# A minibinder against an Arm DNA-binding domain-containing protein

The starting design was a helical minibinder of 65 residues, seated against an Arm DNA-binding domain-containing protein from Sphingobacteriaceae.

Starting design: SDRVRSFFARLLKRDPRLYPLLLEVMERSPGERERIKGIAAQARSEEEFERAMREAERVAREFLQ

Target: MMKTNFSLLFYLKKQKNYIRGNTPIYMRITVDGKRAEIATSRDCNPSRWSKRSSRLIGTKEDVKMLNSYLDQLQSSVYQAHQELVNFGIGITSEAIKCRYLGKMDGSHTLQEIISPFLIKIKVP

Modelled complex:
């Protein structure tokens, strides 16, 4: 079974002039050193973010729901990668991003429909 | 196949809306997947690439209608 080196990281995308307030959460796909970014359409206060876990800290319901949403996004990206592997058409960070975005636009998986925060994923 | 991979890499840059359409068809139908990959493998020159891209699009849209 061929193995492709890809990784996924959730992070806060702070602007250069950031002082305070909520910061957008992004995810980054890296394949063989090449990067592609996808907005999660969510933000959080950086004080509630753990770089070590790449997730929010806390036990409140909004934190739990947002972390569950990030888990669902991660699963969708991994599925997109697996589909490209199955198709045999080449794996790049941009190809995974494109497959992921295509599935989000036309996908109505039960988990994505059940999530109370998952109504629409904005594409930049 | 290097030709298939090259075709899809070029397609993603040339027509980013067609790329996900082909992948949707390839997900839903193994038969159409192999048909589209066969079309992709024939694209050697720029002119052949353009023809293959249009033929793959025709196959995909017919499947989805």
């Amino acid at each position: 079974m061929m193995k492709t080196n890809f990784s996924l990281l959730f992070y806060l995308k702070k602007q250069k002039n950031y002082i305070r307030g909520n910061t957008p959460i992004y995810m980054r796909i890296t394949v063989d050193g090449k990067r592609a970014e996808i907005a999660t359409s969510r933000d959080c206060n950086p004080s509630r973010w753990s770089k070590r876990s790449s997730r929010l800290i806390g036990t409140k319901e909004d934190v739990k729901m947002l972390n569950s949403y990030l888990d669902q996004l991660q699963s969708s990206v991994y599925q997109a990668h697996q589909e490209l592997v199955n198709f045999g058409i080449g794996i790049t960070s941009e190809a995974i991003k494109c497959r992921y975005l295509g599935k989000m636009d036309g996908s109505h998986t039960l988990q994505e429909i059940i999530s109370p925060f998952l109504i629409k994923i904005k594409v930049p | 196949s290097d030709r298939v991979r090259s075709f899809f890499a070029r397609l993603l840059k040339r027509d980013p809306r067609l790329y996900p359409l082909l992948l949707e068809v390839m997900e839903r139908s193994p038969g159409e997947r192999e048909r589209i990959k066969g079309i992709a493998a024939q694209a050697r020159s720029e002119e052949e690439f353009e023809r293959a891209m249009r033929e793959a699009e025709r196959v995909a849209r017919e499947f989805l209608q």

The binder's first helix lay against a target loop at Ile89 and Gly90 and reached the neighboring helix at Glu94, Ala95 and Cys98. Its second helix ran past the target's Cys98 and Arg99 to Phe87, which its third helix also touched. Each variant made one change to the parent sequence, meaning the best design up to that point. All the structures, and every gain, loss or tie, were computed rather than measured.

## Phe8→Lys

Phe8, on the binder's first helix, rested against the target's Ile89. Following the change to lysine, the target was predicted to be bound far more weakly than by the parent sequence. The binder no longer had a reliable placement, probably because a charged side chain made a poor cover for the hydrophobic isoleucine.

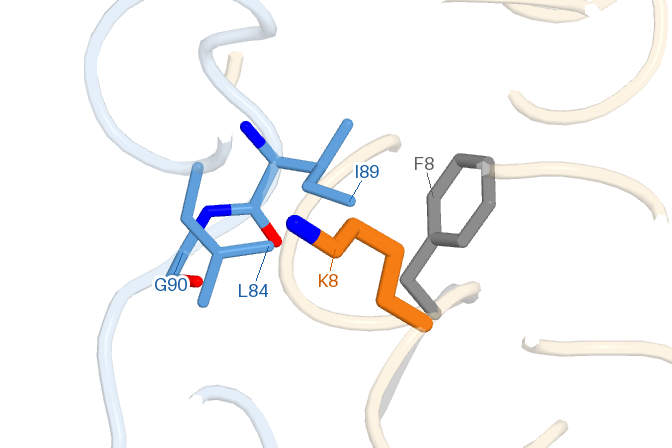
Phe8→Lys is laid onto the parent's pose, with the old side chain in gray, the new one in orange, and target Leu84, Ile89 and Gly90 in blue. Only one of the repeated predictions is pictured each time, with dashes for its possible hydrogen bonds; the discussion ignores those that don't recur across predictions.

## Leu23→Tyr

On the binder's second helix, Leu23 sat among the target's Phe87, Ile89 and Arg99. Tyrosine was evaluated in its place, and the prediction for binding was strongly unfavorable. No trustworthy arrangement of the complex emerged. The large, rigid ring may not have fitted the space that leucine filled.

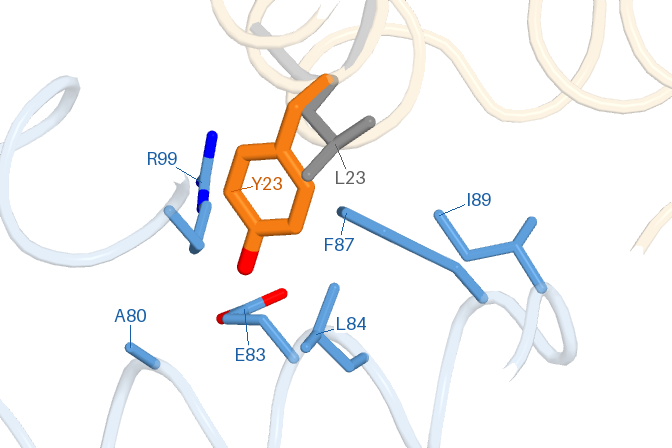
Leu23→Tyr is overlaid on the parent's pose, among target residues including Phe87, Ile89 and Arg99.

## Arg33→Val

Arg33 reached from the binder's third helix to the target's Phe87. In this model, valine there appeared to leave the binder much worse at binding. Its position on the target became uncertain, leaving no contacts to interpret. Valine's modest tendency to form helices was at most a tentative explanation.

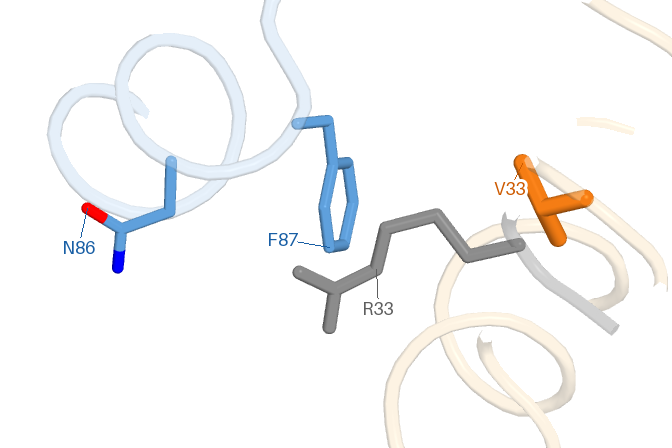
Arg33→Val is placed on the parent's pose beside target Asn86 and Phe87.

## Tyr19→Leu

The binder's Tyr19, on its second helix, lay against the target's Cys98. With leucine there, the predicted hold loosened sharply. The binder found no convincing seat. Since leucine is hydrophobic, greasiness alone seemed insufficient, and the reach or flat face of the ring may have mattered.

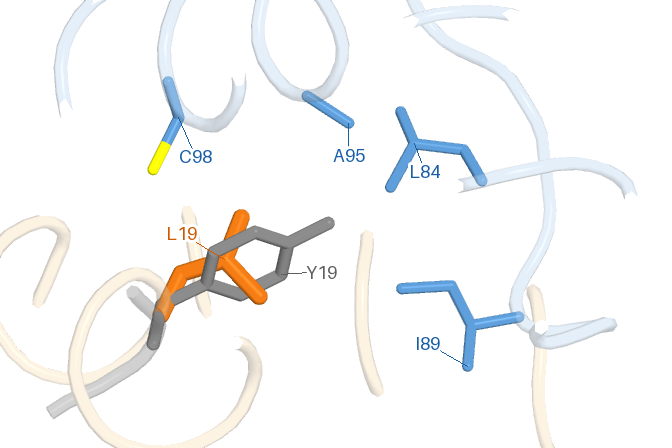
Tyr19→Leu is shown with target Leu84, Ile89, Ala95 and Cys98.

## Glu27→Asp

Glu27, on the binder's second helix, touched the target's Phe87 and formed salt bridges with its Arg99 and Lys103, but also lay near its negatively charged Glu83. Following the change to aspartate, the target was predicted to be bound better.

Asp27 stayed in contact with target Phe87 and Arg99, gave up the bridge to Lys103, and in this structure was clear of Glu83. Shortening the side chain by one carbon may have eased repulsion between the acids. This variant became the parent sequence.

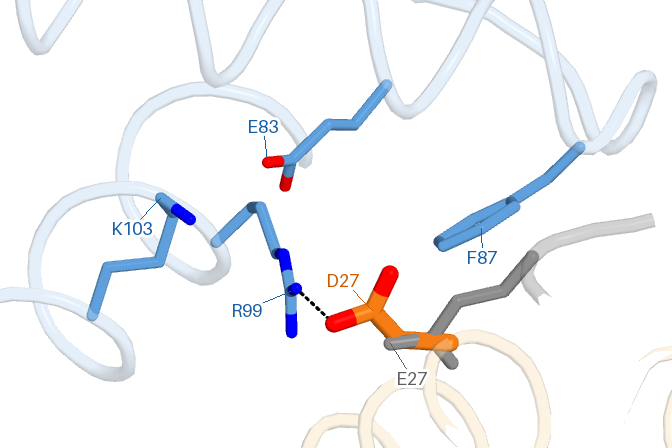
Glu27→Asp is shown with target Glu83, Phe87, Arg99 and Lys103.

## Lys37→Glu

From the binder's third helix, Lys37 made a hydrogen bond to the backbone of the target's Phe87. Glutamate was assessed there, and the computed effect on binding was strongly unfavorable. The complex could not be modelled with confidence. Lysine can donate a hydrogen bond to a backbone carbonyl, whereas a carboxylate cannot, which likely contributed.

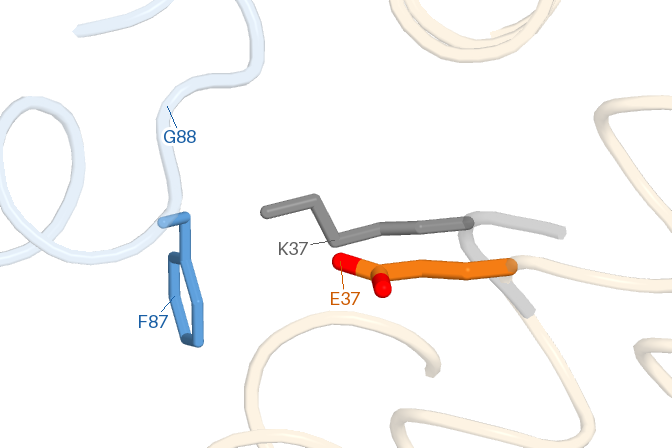
Lys37→Glu appears with target Phe87 and Gly88.

## Pro20→Asn

Pro20, early in the binder's second helix, leaned on the target's Cys98. In this model, asparagine appeared to make the binder better at binding.

Asn20 preserved that contact and added hydrogen bonds to the target's Cys98 backbone and to its Arg99. Elsewhere, binder Val4 lost a contact with target Ile89, and binder Asp27 lost its bridge to target Arg99. The new bonds, which proline's ring could not supply, plausibly outweighed those losses. Asn20 joined Asp27 in the parent sequence.

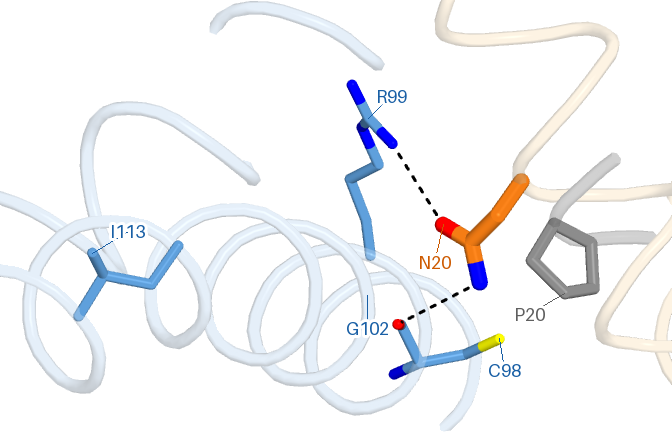
Pro20→Asn is shown with target Cys98, Arg99, Gly102 and Ile113.

## Arg33→Tyr

The binder's Arg33 still lay against the target's Phe87. With tyrosine in its place, the modelled hold weakened greatly. Tyr33 touched that same phenylalanine and hydrogen-bonded to its backbone, but binder Lys37 lost its own bond there, and binder Asn20 lost its bond to target Arg99. Accommodating the ring may have disturbed more useful interactions nearby.

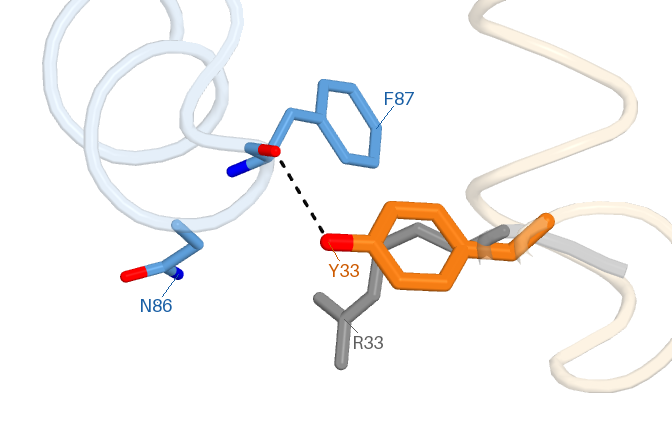
Arg33→Tyr appears beside target Asn86 and Phe87.

## Met26→Trp

Met26, on the binder's second helix, also met the target's Phe87. Following the change to tryptophan, binding was predicted to be far weaker. Trp26 reached target Ile89 as well as Phe87, yet binder Arg33 came away from that phenylalanine and binder Asn20 lost its bond to target Arg99. The bulky indole probably shifted the fit, gaining contact at its neighbors' expense.

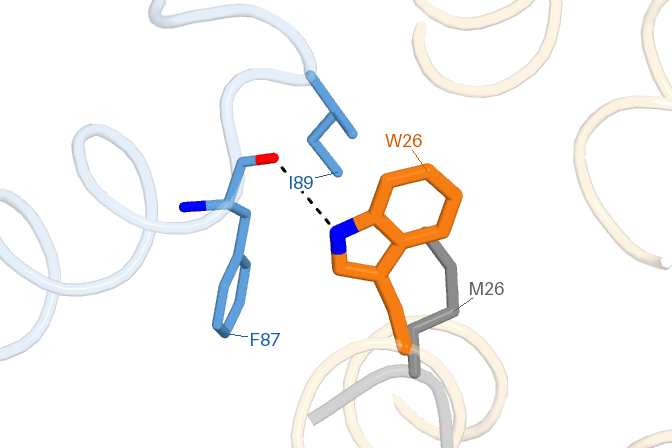
Met26→Trp is shown near target Phe87 and Ile89, with the parent binder laid onto the new pose.

## Asp27→Pro

In the current parent's structure, binder Asp27 sat near the like charge of target Glu83. Proline was evaluated there, and the predicted effect on binding was unfavorable. Pro27 removed that charge pairing and touched target Phe87. However, proline lacks the backbone hydrogen that stitches a helix together, so strain in the second helix may have outweighed the relief.

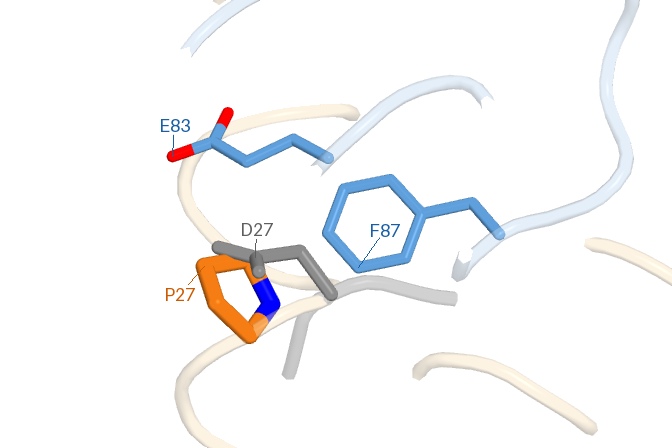
Asp27→Pro is shown with target Glu83 and Phe87.

## Arg5→Gln

Arg5, on the binder's first helix, lay along the target's Ile89 and Gly90. In this model, glutamine appeared to leave binding no better or worse. Gln5 touched the same loop residues, suggesting that the contact did not depend on a positive charge. The parent sequence kept arginine.

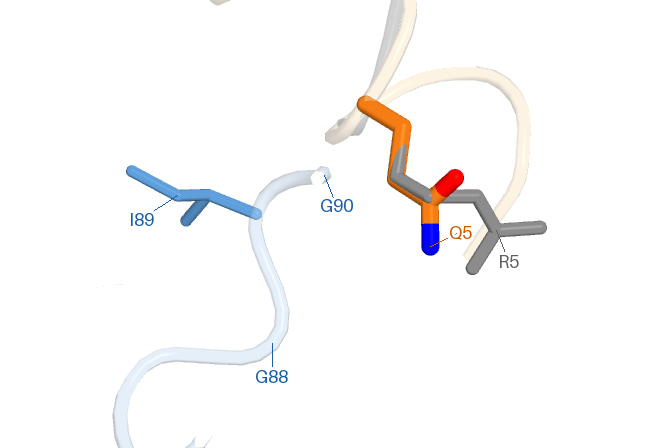
Arg5→Gln is shown by target Gly88, Ile89 and Gly90, with the parent binder overlaid on the new pose.

## Glu24→Leu

In the parent, Glu24 on the binder's second helix formed a salt bridge with the target's Arg99. With leucine there, the computed hold became far looser. Leu24 only grazed the arginine, and the likely cost was leaving that positive charge without its acidic partner.

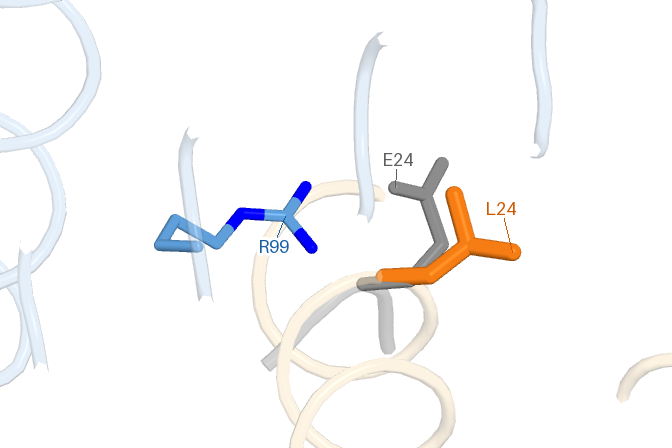
Glu24→Leu appears with target Arg99.

## Arg33→Thr

The binder's Arg33, resting against the target's Phe87, was next replaced by threonine. Following this change, the target was predicted to be bound about as well as by the parent sequence, which was retained.

Thr33 made no lasting contact with the target, so the arginine's contact seemed dispensable here. The contacts did not explain why similarly sized valine had fared so badly, although valine is less polar and was tried in an earlier parent.

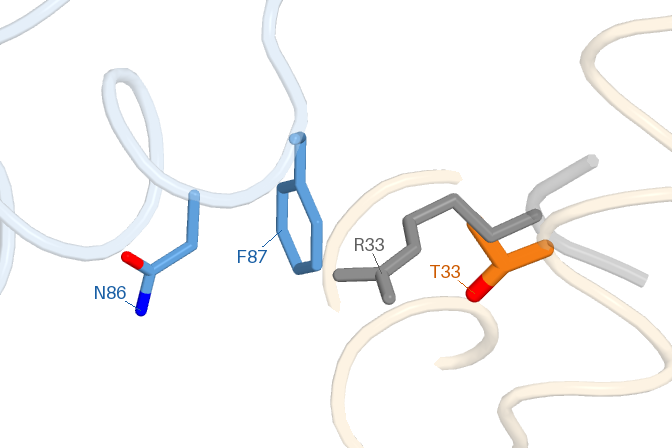
Arg33→Thr is shown with target Asn86 and Phe87.

## Lys37→Asp

The binder's Lys37 still bonded to the backbone of target Phe87. Aspartate was assessed in its place, and the prediction for binding was strongly unfavorable.

Asp37 had no stable partner on the target, and other contacts shifted. Binder Arg5 moved from target Gly90 to Gly88, binder Tyr19 met target Ile89, and binder Arg33 bonded to the backbone of target Asn86. As with glutamate, replacing a hydrogen-bond donor with an acid was the probable cause.

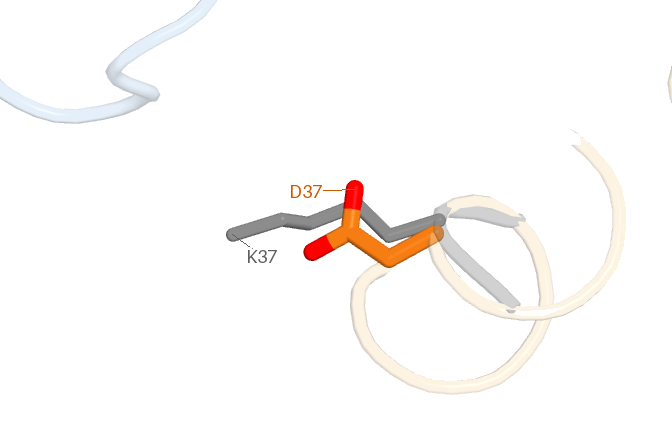
Lys37→Asp is shown with the parent binder laid onto the new pose and no target residue near enough to draw.

## Leu23→Met

The binder's Leu23 remained nestled among the target's Phe87, Ile89 and Arg99. In this model, methionine appeared to leave the binder worse at binding. Met23 had the same neighbors, so the contacts alone gave no reason. Together with the tyrosine result, this suggested a preference for leucine's compact, branched shape.

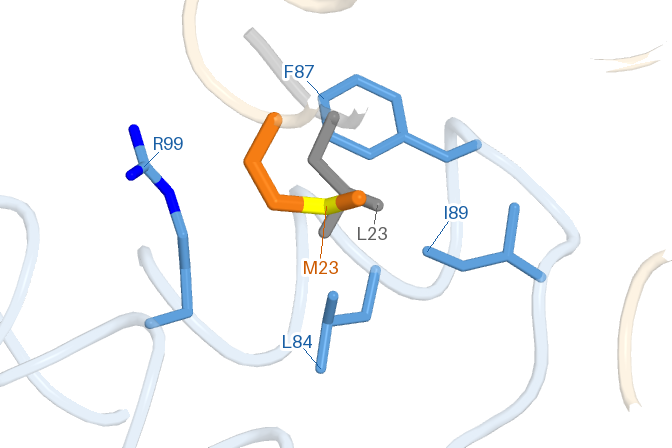
Leu23→Met appears among target Leu84, Phe87, Ile89 and Arg99.

## Glu24→Arg

This change reversed the charge of binder Glu24, the salt-bridge partner of target Arg99. With arginine there, the predicted hold loosened.

Arg24 made no consistent target contact, and binder Asn20 lost its hydrogen bonds to target Cys98 and Arg99. Meanwhile, binder Asp27 left target Glu83 to pair with Arg99, and binder Val4 touched target Ile89. That substitute bridge may explain why the setback was smaller than with leucine.

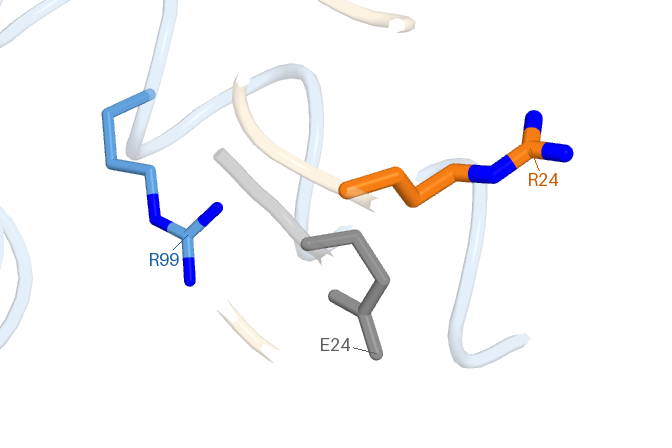
Glu24→Arg is shown with target Arg99.

## Glu24→Asp

Binder Glu24, paired with target Arg99, was then shortened to aspartate. The change was evaluated for its effect on binding, and the prediction was favorable. Asp24 kept the same salt bridge, so no new contact accounted for the gain. A shorter side chain may have had less freedom to lose on pairing. Asp24 was carried into the parent sequence.

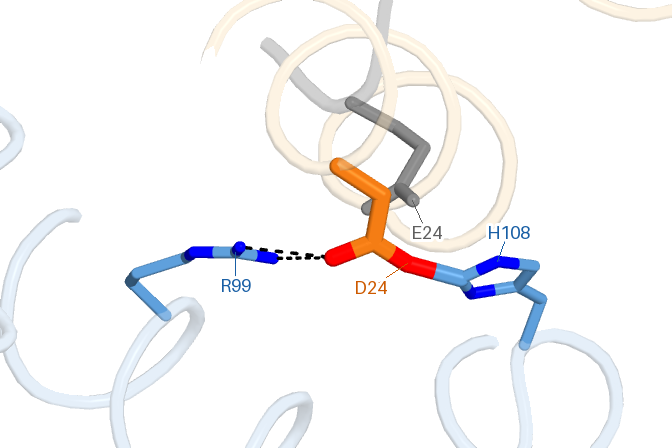
Glu24→Asp appears with target Arg99 and His108.

## Phe8→Leu

The binder's Phe8 continued to cover the target's Ile89. In this model, leucine appeared to make binding much worse. Leu8 still touched the isoleucine, while binder Arg5 left target Gly90 and bonded to the backbone of Gly88. With both lysine and leucine faring poorly, the position seemed to need the ring's size or shape as well as its hydrophobicity.

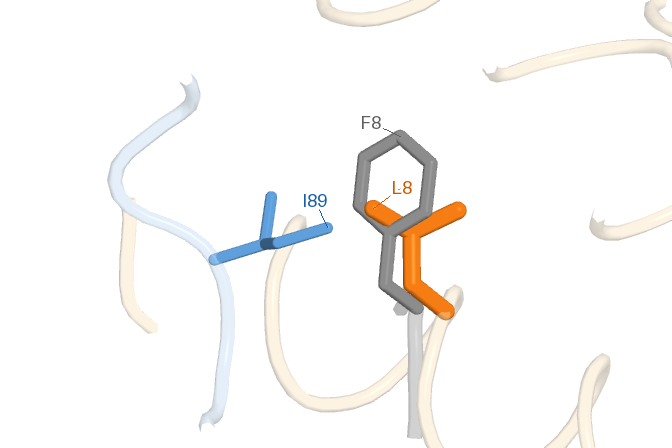
Phe8→Leu is shown beside target Ile89.

## Arg5→His

Binder Arg5 lay against the target's Ile89 and Gly90. With histidine there, the expected hold was essentially unchanged. His5 kept those contacts and added a hydrogen bond to the backbone of target Gly88, while binder Val4 met target Ile89. The additions brought no clear benefit, consistent with a tolerant position, and arginine stayed.

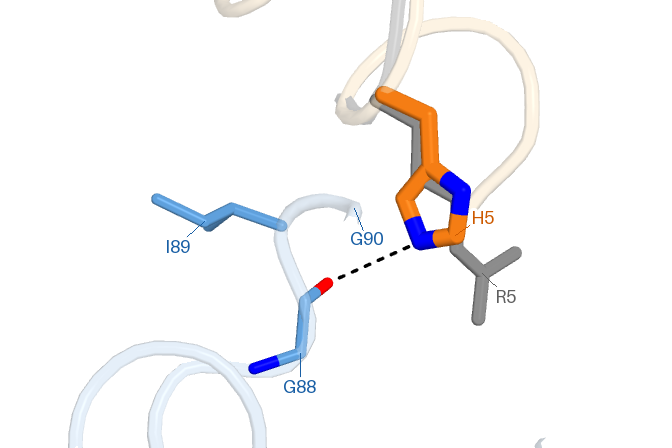
Arg5→His appears with target Gly88, Ile89 and Gly90.

## Pro20→Asn, Glu24→Asp and Glu27→Asp together

The best design carried these three changes, all on the second helix. It was predicted to bind far better than the starting design, and its interface was modelled with confidence.

Final design: SDRVRSFFARLLKRDPRLYNLLLDVMDRSPGERERIKGIAAQARSEEEFERAMREAERVAREFLQ

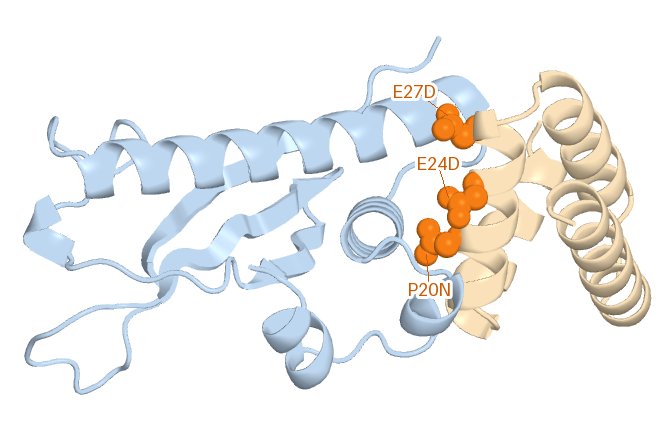
The whole final complex is shown with the target in pale blue, the binder in pale orange, and binder Asn20, Asp24 and Asp27 as orange spheres.

## What this target wanted from a binder

The predictions favored a closely fitted cover over the target's Phe87, Ile89 and Cys98. On the binder, that meant aromatic rings at Phe8 and Tyr19, compact Leu23 and flexible Met26. Even hydrophobic replacements were disfavored at these positions.

Around that patch, they favored specific polar partners: binder Asn20 bonding to the target's Cys98 backbone and Arg99, binder Asp24 pairing with the same arginine, and binder Lys37 donating a hydrogen bond to the target's Phe87 backbone. Aspartate was preferred to glutamate at binder positions 24 and 27, even though Asp27 ended up near target Glu83. Binder position 5 accepted glutamine or histidine, while position 33 accepted threonine but not valine or tyrosine.

The predictions argued against giving the binder extra bulk at 23 or 26, proline at 27 or an acid at 37, and against removing the acid at 24 or the rings at 8 and 19. Overall, they favored keeping the hydrophobic fit intact and placing short polar side chains around the target's Arg99.